We begin with the patch of target surface that the binder covers: a mixed face built from helices and the loops beside them, with greasy side chains, a few small polar groups, an exposed tyrosine and a pair of acidic residues. It belongs to a lysozyme inhibitor LprI-like N-terminal domain-containing protein from Enterobacterales, and the sequence used may be only one domain of it.

Target sequence: MKLFSVLSFFIILISASDKDKKNTNEIIEKCMNIKYSPDVIDCMMKKEKETKKAYNKEFEAYLKSELNQDEISRDKESFTKLAREAKEGWDLYSENECLAEAASYEKNNDGYNATYNICLIEKNTQRINYYKEHKH

The binder was a nanobody, a single antibody domain that grips mainly through three loops, CDR1, CDR2 and CDR3.

Starting binder sequence: QVQLVESGGGLVQSGDSLRLSCTASGRDSFIFDMGWYRQAPGKRRELVADIILRSSTNYADSVKGRFTISRDNTKDTVYLQMNSLKPEDTAVYYCNAVYLSDRKRYWGKGTQVTVSS

Here is the predicted structure of the unmutated complex.
Amino acid sequence: MKLFSVLSFFIILISASDKDKKNTNEIIEKCMNIKYSPDVIDCMMKKEKETKKAYNKEFEAYLKSELNQDEISRDKESFTKLAREAKEGWDLYSENECLAEAASYEKNNDGYNATYNICLIEKNTQRINYYKEHKH
Amino acid sequence: QVQLVESGGGLVQSGDSLRLSCTASGRDSFIFDMGWYRQAPGKRRELVADIILRSSTNYADSVKGRFTISRDNTKDTVYLQMNSLKPEDTAVYYCNAVYLSDRKRYWGKGTQVTVSS
């Protein structure tokens, strides 16, 4: 039972990570065809903003879906508070992890900005998929 | 499997020029960072020059105005033109690349550059 459960979580995590990277690459593929590097960065920043909006929208849909379930209704205040705190935690984690990855480059060069935005697009997409898979 | 193959190193005299080249292979993905690091005996590996995305270049202060990096994206090849070489440029020069698909840095085996006075 315990060993089987650990293997299941491990397999799911590995598969989700590969899917998230593939989805990110598809989102920014057109950006990579741009010749002038600052325009590539602008393209990536636009994609990050779009996925951030989608992530925020998907969170609100997830929250609404969970709050409309009769079987969970007696814990609605606690669920709302903890779900929002979990989202704030994800936002802080995403920011710090993506800044840490970008830090291998000098601050604000094109490598820094590209790495930071690609990382955030990946985090936004990963969390969108989480909310979709956990809707009831 | 990713491979980076350097060429063009050697022994030269102070004031001479060398041209390094490096070709990456083994992964069908855009290389968003390609360039050169160097390591002299007893020192840490340091950035010499890179090309980020298609056109953004960076140089170490110690090589600005003497070294020029360029890239042929159709061949996944990066070049380092090294002019006005000095004994302090003596090092093993390592090609490296970061692929978009996994954002990992890959290294060549290095090529020795030796500048005698």

Residues are numbered straight along each chain, not by an antibody scheme. The structures here are modelled, and each verdict on binding is also computed, from how a structure prediction model scored the interface; nothing was measured.

In the starting model, CDR1 placed Phe30 on the target's Met32, and both Phe32 and Asp33 on the target's Tyr105. CDR2 ran along the target's Ser37, with binder residues Ser55 and Ser56 hydrogen-bonding there and Ile52 reaching Asp110 and Gly111. From CDR3, Leu100 sat against target residues Ile28 and Met32, while Arg103 formed salt bridges with Glu101 and Glu122. Each design below was built on the best one so far, which I'll call the template.

The first design carried three changes: Phe30→Tyr and Phe32→Tyr in CDR1, and Asn58→Tyr in CDR2. In this variant, the binder's hold on the target was predicted to be stronger, and all three changes were carried forward. Residue 30 stayed on the target's Met32. Residue 32 moved from Tyr105 to Ala114 and Ile118, and hydrogen-bonded to Thr115. Residue 58, which had hardly met Asn109, now lay against it and bonded to the backbone of Asp110. Tyrosine offers both a ring and a hydroxyl, which probably suited this mixed surface, but the three contributions can't be separated.

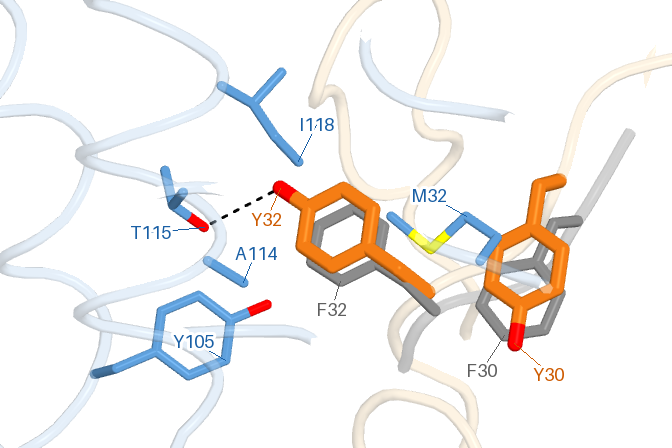
Phe32→Tyr and Phe30→Tyr near target residues Met32, Tyr105, Ala114, Thr115 and Ile118, with the old side chains gray, the new ones orange and the target's residues blue. Only one of the repeated predictions is pictured each time, with dashes for its possible hydrogen bonds; some don't hold up in repeat predictions, and the text doesn't count them.

Next came a single change in CDR1, Tyr32→Asn. Engagement of the target by this variant was predicted to wane sharply, so the template stood. Tyr32 had covered the target's Ala114 and Ile118 and bonded to Thr115; the model could not place Asn32 with any confidence. Asparagine is small and polar, so it probably could not replace the ring on that greasy ground.

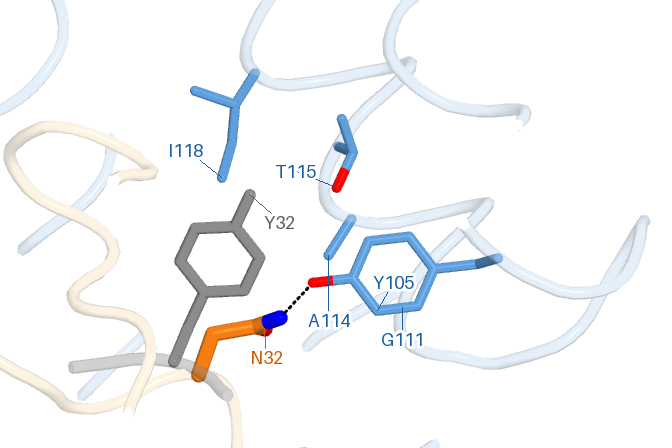
Tyr32→Asn beside target residues Tyr105, Gly111, Ala114, Thr115 and Ile118.

The following design changed three CDR1 residues together: Tyr30→Ser, Tyr32→Leu and Asp33→Ala. With them, the binder was predicted to rank below the template, which was kept. Ser30 gained hydrogen bonds to the target's Glu29 and still touched Met32. Leu32, however, made only glancing contact with its neighbours, and Ala33 lost the hydrogen bond that Asp33 had made to Tyr105. The lost aromatic and polar contacts may have outweighed the gain, though the design doesn't say which change mattered most.

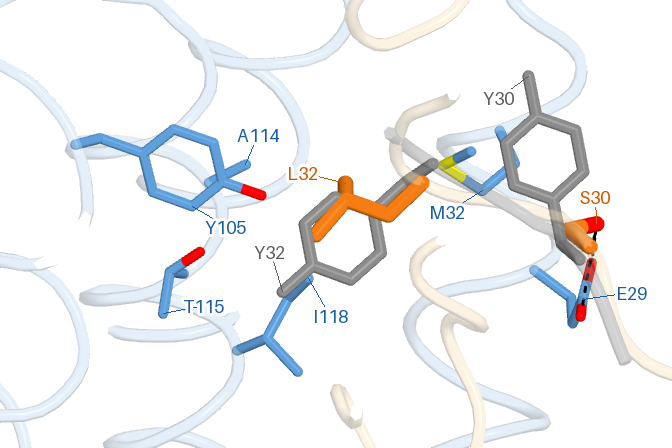
Tyr32→Leu and Tyr30→Ser near target residues Glu29, Met32, Tyr105, Ala114, Thr115 and Ile118.

Another trio spanned two loops: Tyr30→His, Ile52→Val and Tyr58→Ser. After these changes, the binder was expected to bind more loosely, and the template was retained. His30 still rested on the target's Met32. Val52 only grazed Asp110 and Gly111, where Ile52 had packed, and Ser58 kept a hydrogen bond to Asn109 but lost the ring's contact. Smaller side chains at 52 and 58 probably covered less surface; how the blame divides is unknown.

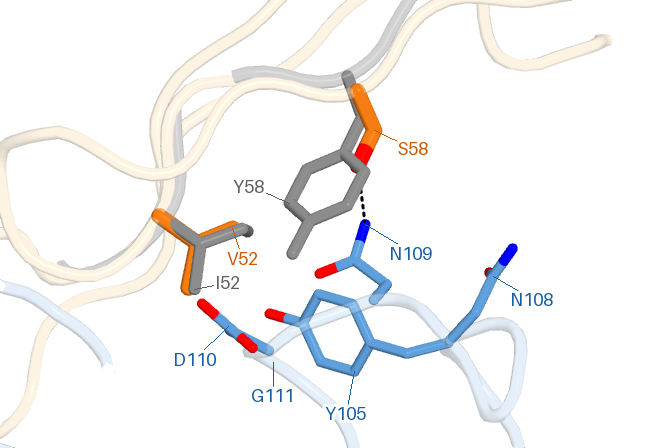
Ile52→Val and Tyr58→Ser around target residues Tyr105, Asn108, Asn109, Asp110 and Gly111.

In CDR3, one design made the single change Leu100→Asn. By prediction it looked like a worse binder than the template, and it was set aside. Leu100 had packed on the target's Asn25, Ile28 and Met32. Asn100 bonded to Asn25 and stayed on Met32, but gave up Ile28. A polar side chain is probably a poor trade beside those greasy residues, even with a new hydrogen bond.

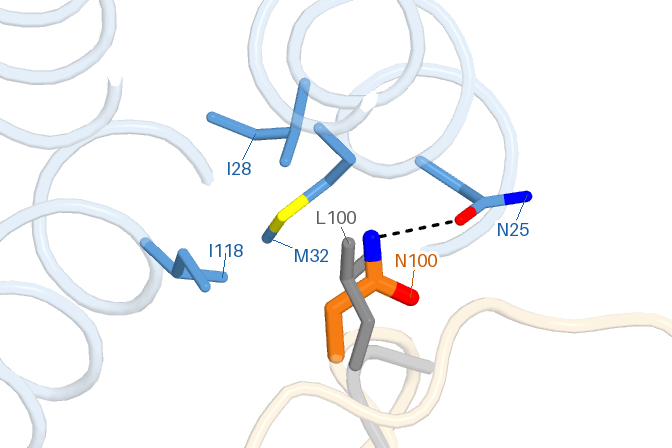
Leu100→Asn beside target residues Asn25, Ile28, Met32 and Ile118.

Three changes then came together: Ser56→Thr and Tyr58→Leu in CDR2, and Arg103→His in CDR3. If tested, this variant should come out well behind the template, so none was kept. Thr56 held every contact Ser56 had made to the target's Ser37 and Asp110. Leu58 barely met Asn109, and His103 swapped the salt bridges to Glu101 and Glu122 for hydrogen bonds. Weaker charge pairing and a lost ring are both plausible causes, but the design can't tell them apart.

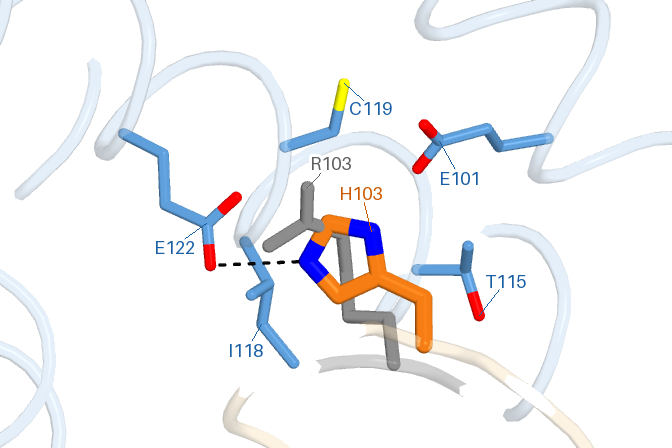
Arg103→His near target residues Glu101, Thr115, Ile118, Cys119 and Glu122.

Back in CDR1, a single change made Tyr32→Thr. In this variant, the binder's hold on the target was predicted to be much weaker, and the template was unchanged. Thr32 lost Ala114, Ile118 and the bond to Thr115, and only brushed the target's Met32. Elsewhere, Leu100 let go of Asn25 and Met32. Threonine has a hydroxyl but no ring, so the hydroxyl alone was probably not enough here.

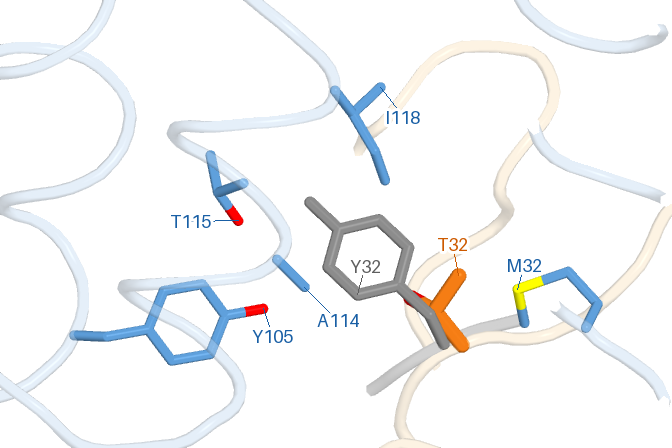
Tyr32→Thr near target residues Met32, Tyr105, Ala114, Thr115 and Ile118.

A paired design combined Tyr58→Thr with Arg103→Phe. Engagement of the target by this variant was predicted to wane badly, and neither change was kept. Thr58 barely met the target's Asn109. Phe103 packed on Glu101, Thr115, Ile118 and Cys119, but without a positive charge it could form no salt bridge. Greasy contact probably didn't make up for that beside two acids, though the loss at 58 may share the blame.

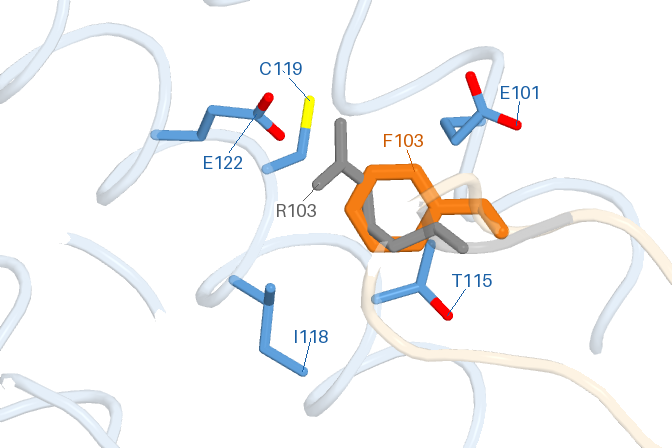
Arg103→Phe near target residues Glu101, Thr115, Ile118, Cys119 and Glu122.

The same CDR3 position was then changed alone, Arg103→Gly. With it, the binder was predicted to rank far below the template, which stayed in place. The salt bridges to the target's Glu101 and Glu122 disappeared, along with the packing on Ile118 and Cys119, and Gly103 had no reliable modelled position. Glycine has neither charge nor reach, which probably explains the size of the drop.

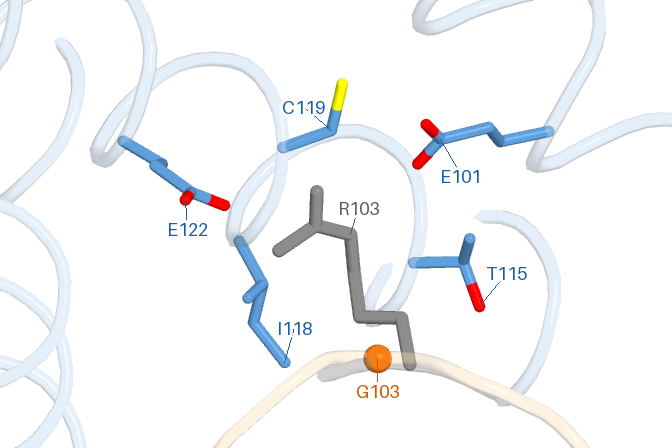
Arg103→Gly beside target residues Glu101, Thr115, Ile118, Cys119 and Glu122.

One design joined Tyr32→Arg in CDR1 to Arg54→Ser and Ser55→Pro in CDR2. After these changes, the binder was expected to bind much more loosely, and all three were dropped. None of the new residues could be placed confidently. Gone were Tyr32's contacts, Arg54's packing on the target's Asn33 and Lys35, and Ser55's hydrogen bonds to Ser37. Proline lacks the backbone hydrogen needed to donate such a bond, which may have contributed, but the three effects are tangled.

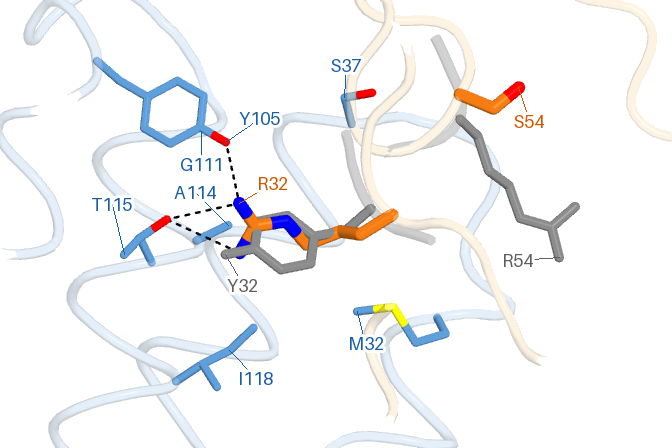
Tyr32→Arg and Arg54→Ser near target residues Met32, Ser37, Tyr105, Gly111, Ala114, Thr115 and Ile118.

A single CDR2 change followed, Tyr58→His. By prediction, this variant looked like neither a better nor a worse binder than the template, and the tyrosine was kept. His58 still packed on the target's Asn109 but lost the bond to the backbone of Asp110, while the binder's Asp50 gained one to Asn109. Histidine is also a flat aromatic, which may be why it served about as well.

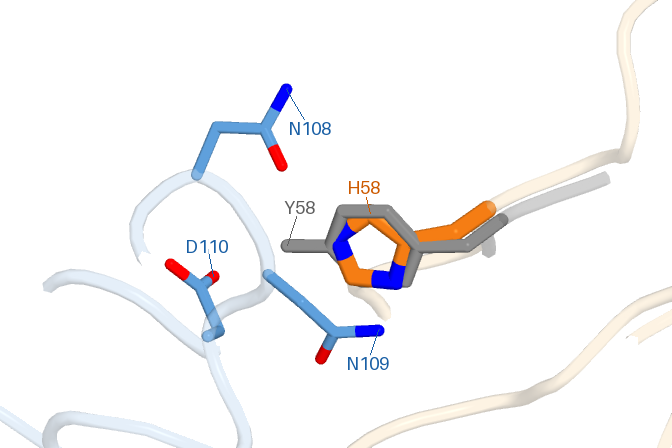
Tyr58→His beside target residues Asn108, Asn109 and Asp110.

Leucine was then tried at residue 32 by itself, Tyr32→Leu. If tested, it should come out behind the template, which remained as it was. Leu32 packed on the target's Met32 and Ile118, but lost Ala114 and the hydrogen bond to Thr115. Leucine can supply greasy contact but neither ring nor hydroxyl, which probably explains a loss less severe than those predicted for asparagine and threonine.

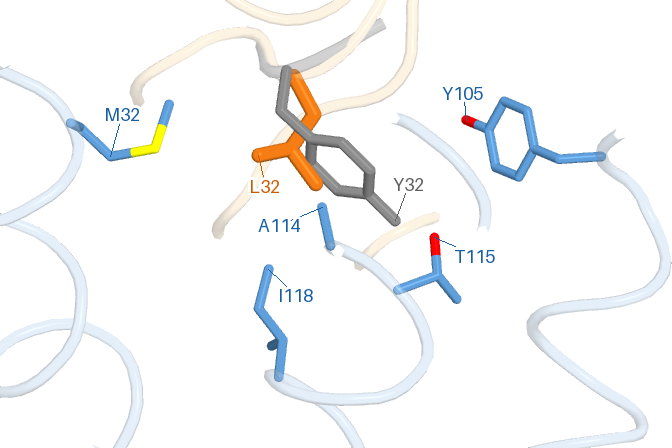
Tyr32→Leu near target residues Met32, Tyr105, Ala114, Thr115 and Ile118.

At the centre of CDR2, a single change made Ser55→Gly. In this variant, the binder's hold on the target was predicted to be far weaker, and the serine stayed. Ser55 had bonded to the target's Ser37 through both its backbone and its side chain; Gly55 barely met that residue. With no side chain, glycine could not offer the hydroxyl, and that probably cost much of the grip.

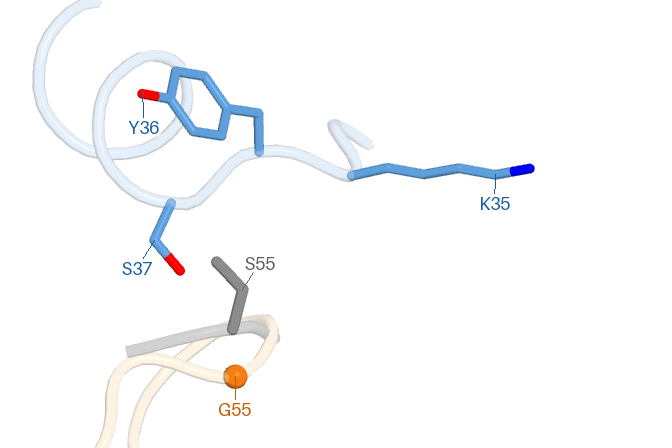
Ser55→Gly beside target residues Lys35, Tyr36 and Ser37.

The same residue was changed again, Ser55→Thr. Engagement of the target by this variant was predicted to intensify, and Thr55 joined the template. It kept the whole set of hydrogen bonds to the target's Ser37, while Leu100 lost its contact with Met32. Threonine keeps the hydroxyl and adds a methyl group, which may help, but the listed contacts don't explain the gain.

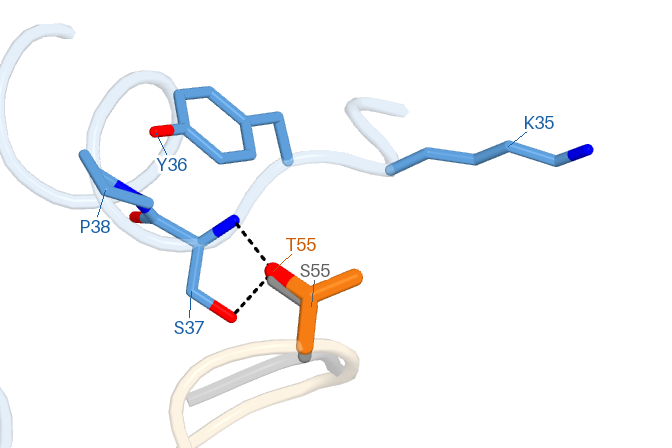
Ser55→Thr beside target residues Lys35, Tyr36, Ser37 and Pro38.

Three CDR2 changes were next made at once: Ile52→Leu, Ser56→Leu and Tyr58→Arg. With them, the binder was predicted to rank far below the template, and none was adopted. Leu52 lost its backbone bond to the target's Ser37 and barely met Gly111. Leu56 packed on Asp110 but lost the hydrogen bonds, and Arg58 only skimmed Asn109. Replacing a polar serine with a greasy leucine beside an acid was probably unhelpful, but no single change can be blamed.

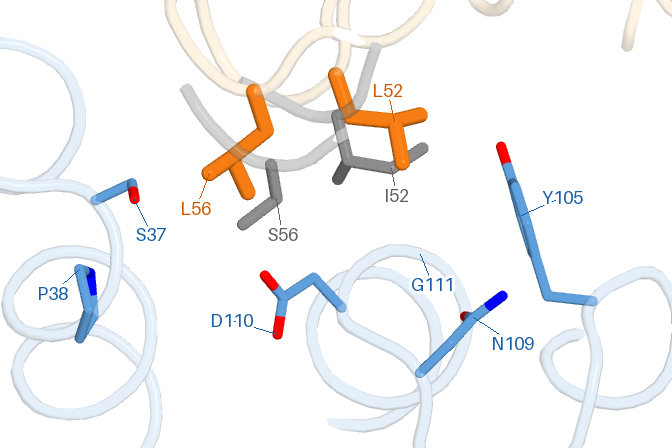
Ile52→Leu and Ser56→Leu near target residues Ser37, Pro38, Tyr105, Asn109, Asp110 and Gly111.

Two neighbours in CDR2 were then changed together, Leu53→Phe and Arg54→Trp. After these changes, the binder was expected to bind tighter, and both entered the template. Phe53 kept Leu53's contacts with the target's Met32, Ser37, Val40 and Ile41, and added Met44 and Ala114. Trp54 kept its packing on Lys35, added Met32, and bonded to the backbones of Met32 and Ile34. Larger aromatics probably covered more of this greasy patch, though the pair can't be split.

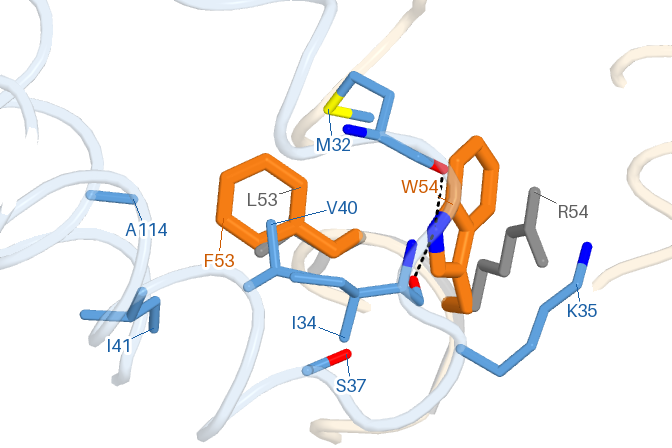
Leu53→Phe and Arg54→Trp near target residues Met32, Ile34, Lys35, Ser37, Val40, Ile41 and Ala114.

On this new template, Tyr32→Thr was made once more. By prediction, it looked like a far worse binder than the template, and Tyr32 was kept. Thr32 again lost Ala114, Ile118 and Thr115, and only grazed the target's Met32. Trp54 also lost its bonds to Met32 and Ser37. The bulkier CDR2 evidently did not compensate in the model, probably because nothing else filled the ring's place.

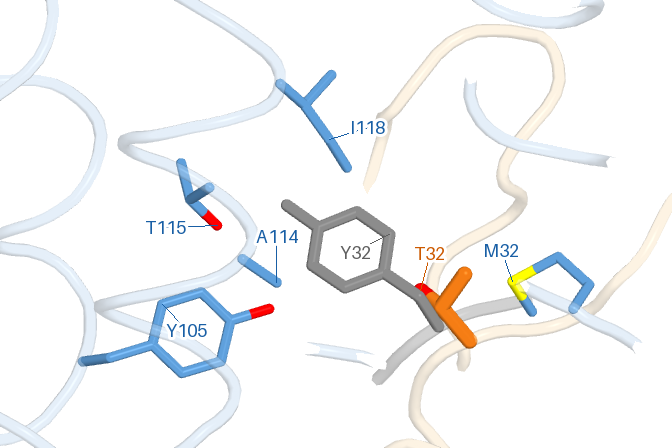
Tyr32→Thr near target residues Met32, Tyr105, Ala114, Thr115 and Ile118.

That was the last design, so the overall best was the template carrying Tyr30, Tyr32, Phe53, Trp54, Thr55 and Tyr58. It was predicted to be a far better binder than the starting nanobody.

Final binder sequence: QVQLVESGGGLVQSGDSLRLSCTASGRDSYIYDMGWYRQAPGKRRELVADIIFWTSTYYADSVKGRFTISRDNTKDTVYLQMNSLKPEDTAVYYCNAVYLSDRKRYWGKGTQVTVSS

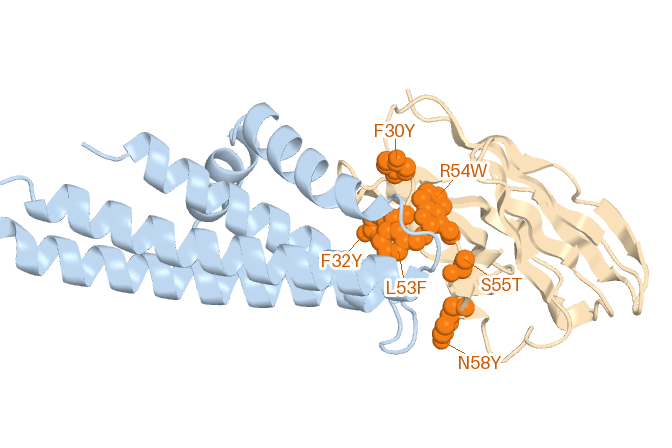
The whole final complex, with the target pale blue, the binder pale orange, and the side chains that differ from the start shown as orange spheres.

So what does this target want from a binder? The predictions favor a tyrosine at 32, set against Ala114, Ile118 and Thr115: asparagine, threonine and leucine each lost ground there on their own. They favor arginine at 103, facing Glu101 and Glu122. Glycine failed there alone, and histidine and phenylalanine failed in company. At 55, they favor a small side chain with a hydroxyl to hold Ser37, threonine over serine, with glycine to be avoided and proline doubtful. At 100, a greasy leucine suits Ile28 and Met32 better than asparagine.

Other lessons are softer. Large aromatics at 53 and 54 look favorable over Met32 and its neighbours, but were only tested as a pair. An aromatic at 58 seems to suit Asn109, with tyrosine and histidine about level; the non-aromatic replacements all fared worse, though always alongside other changes. Keeping Ile52, Ser56 and Asp33 is the cautious choice, since their replacements were never tested alone. Tyr30 remains an open question for the same reason.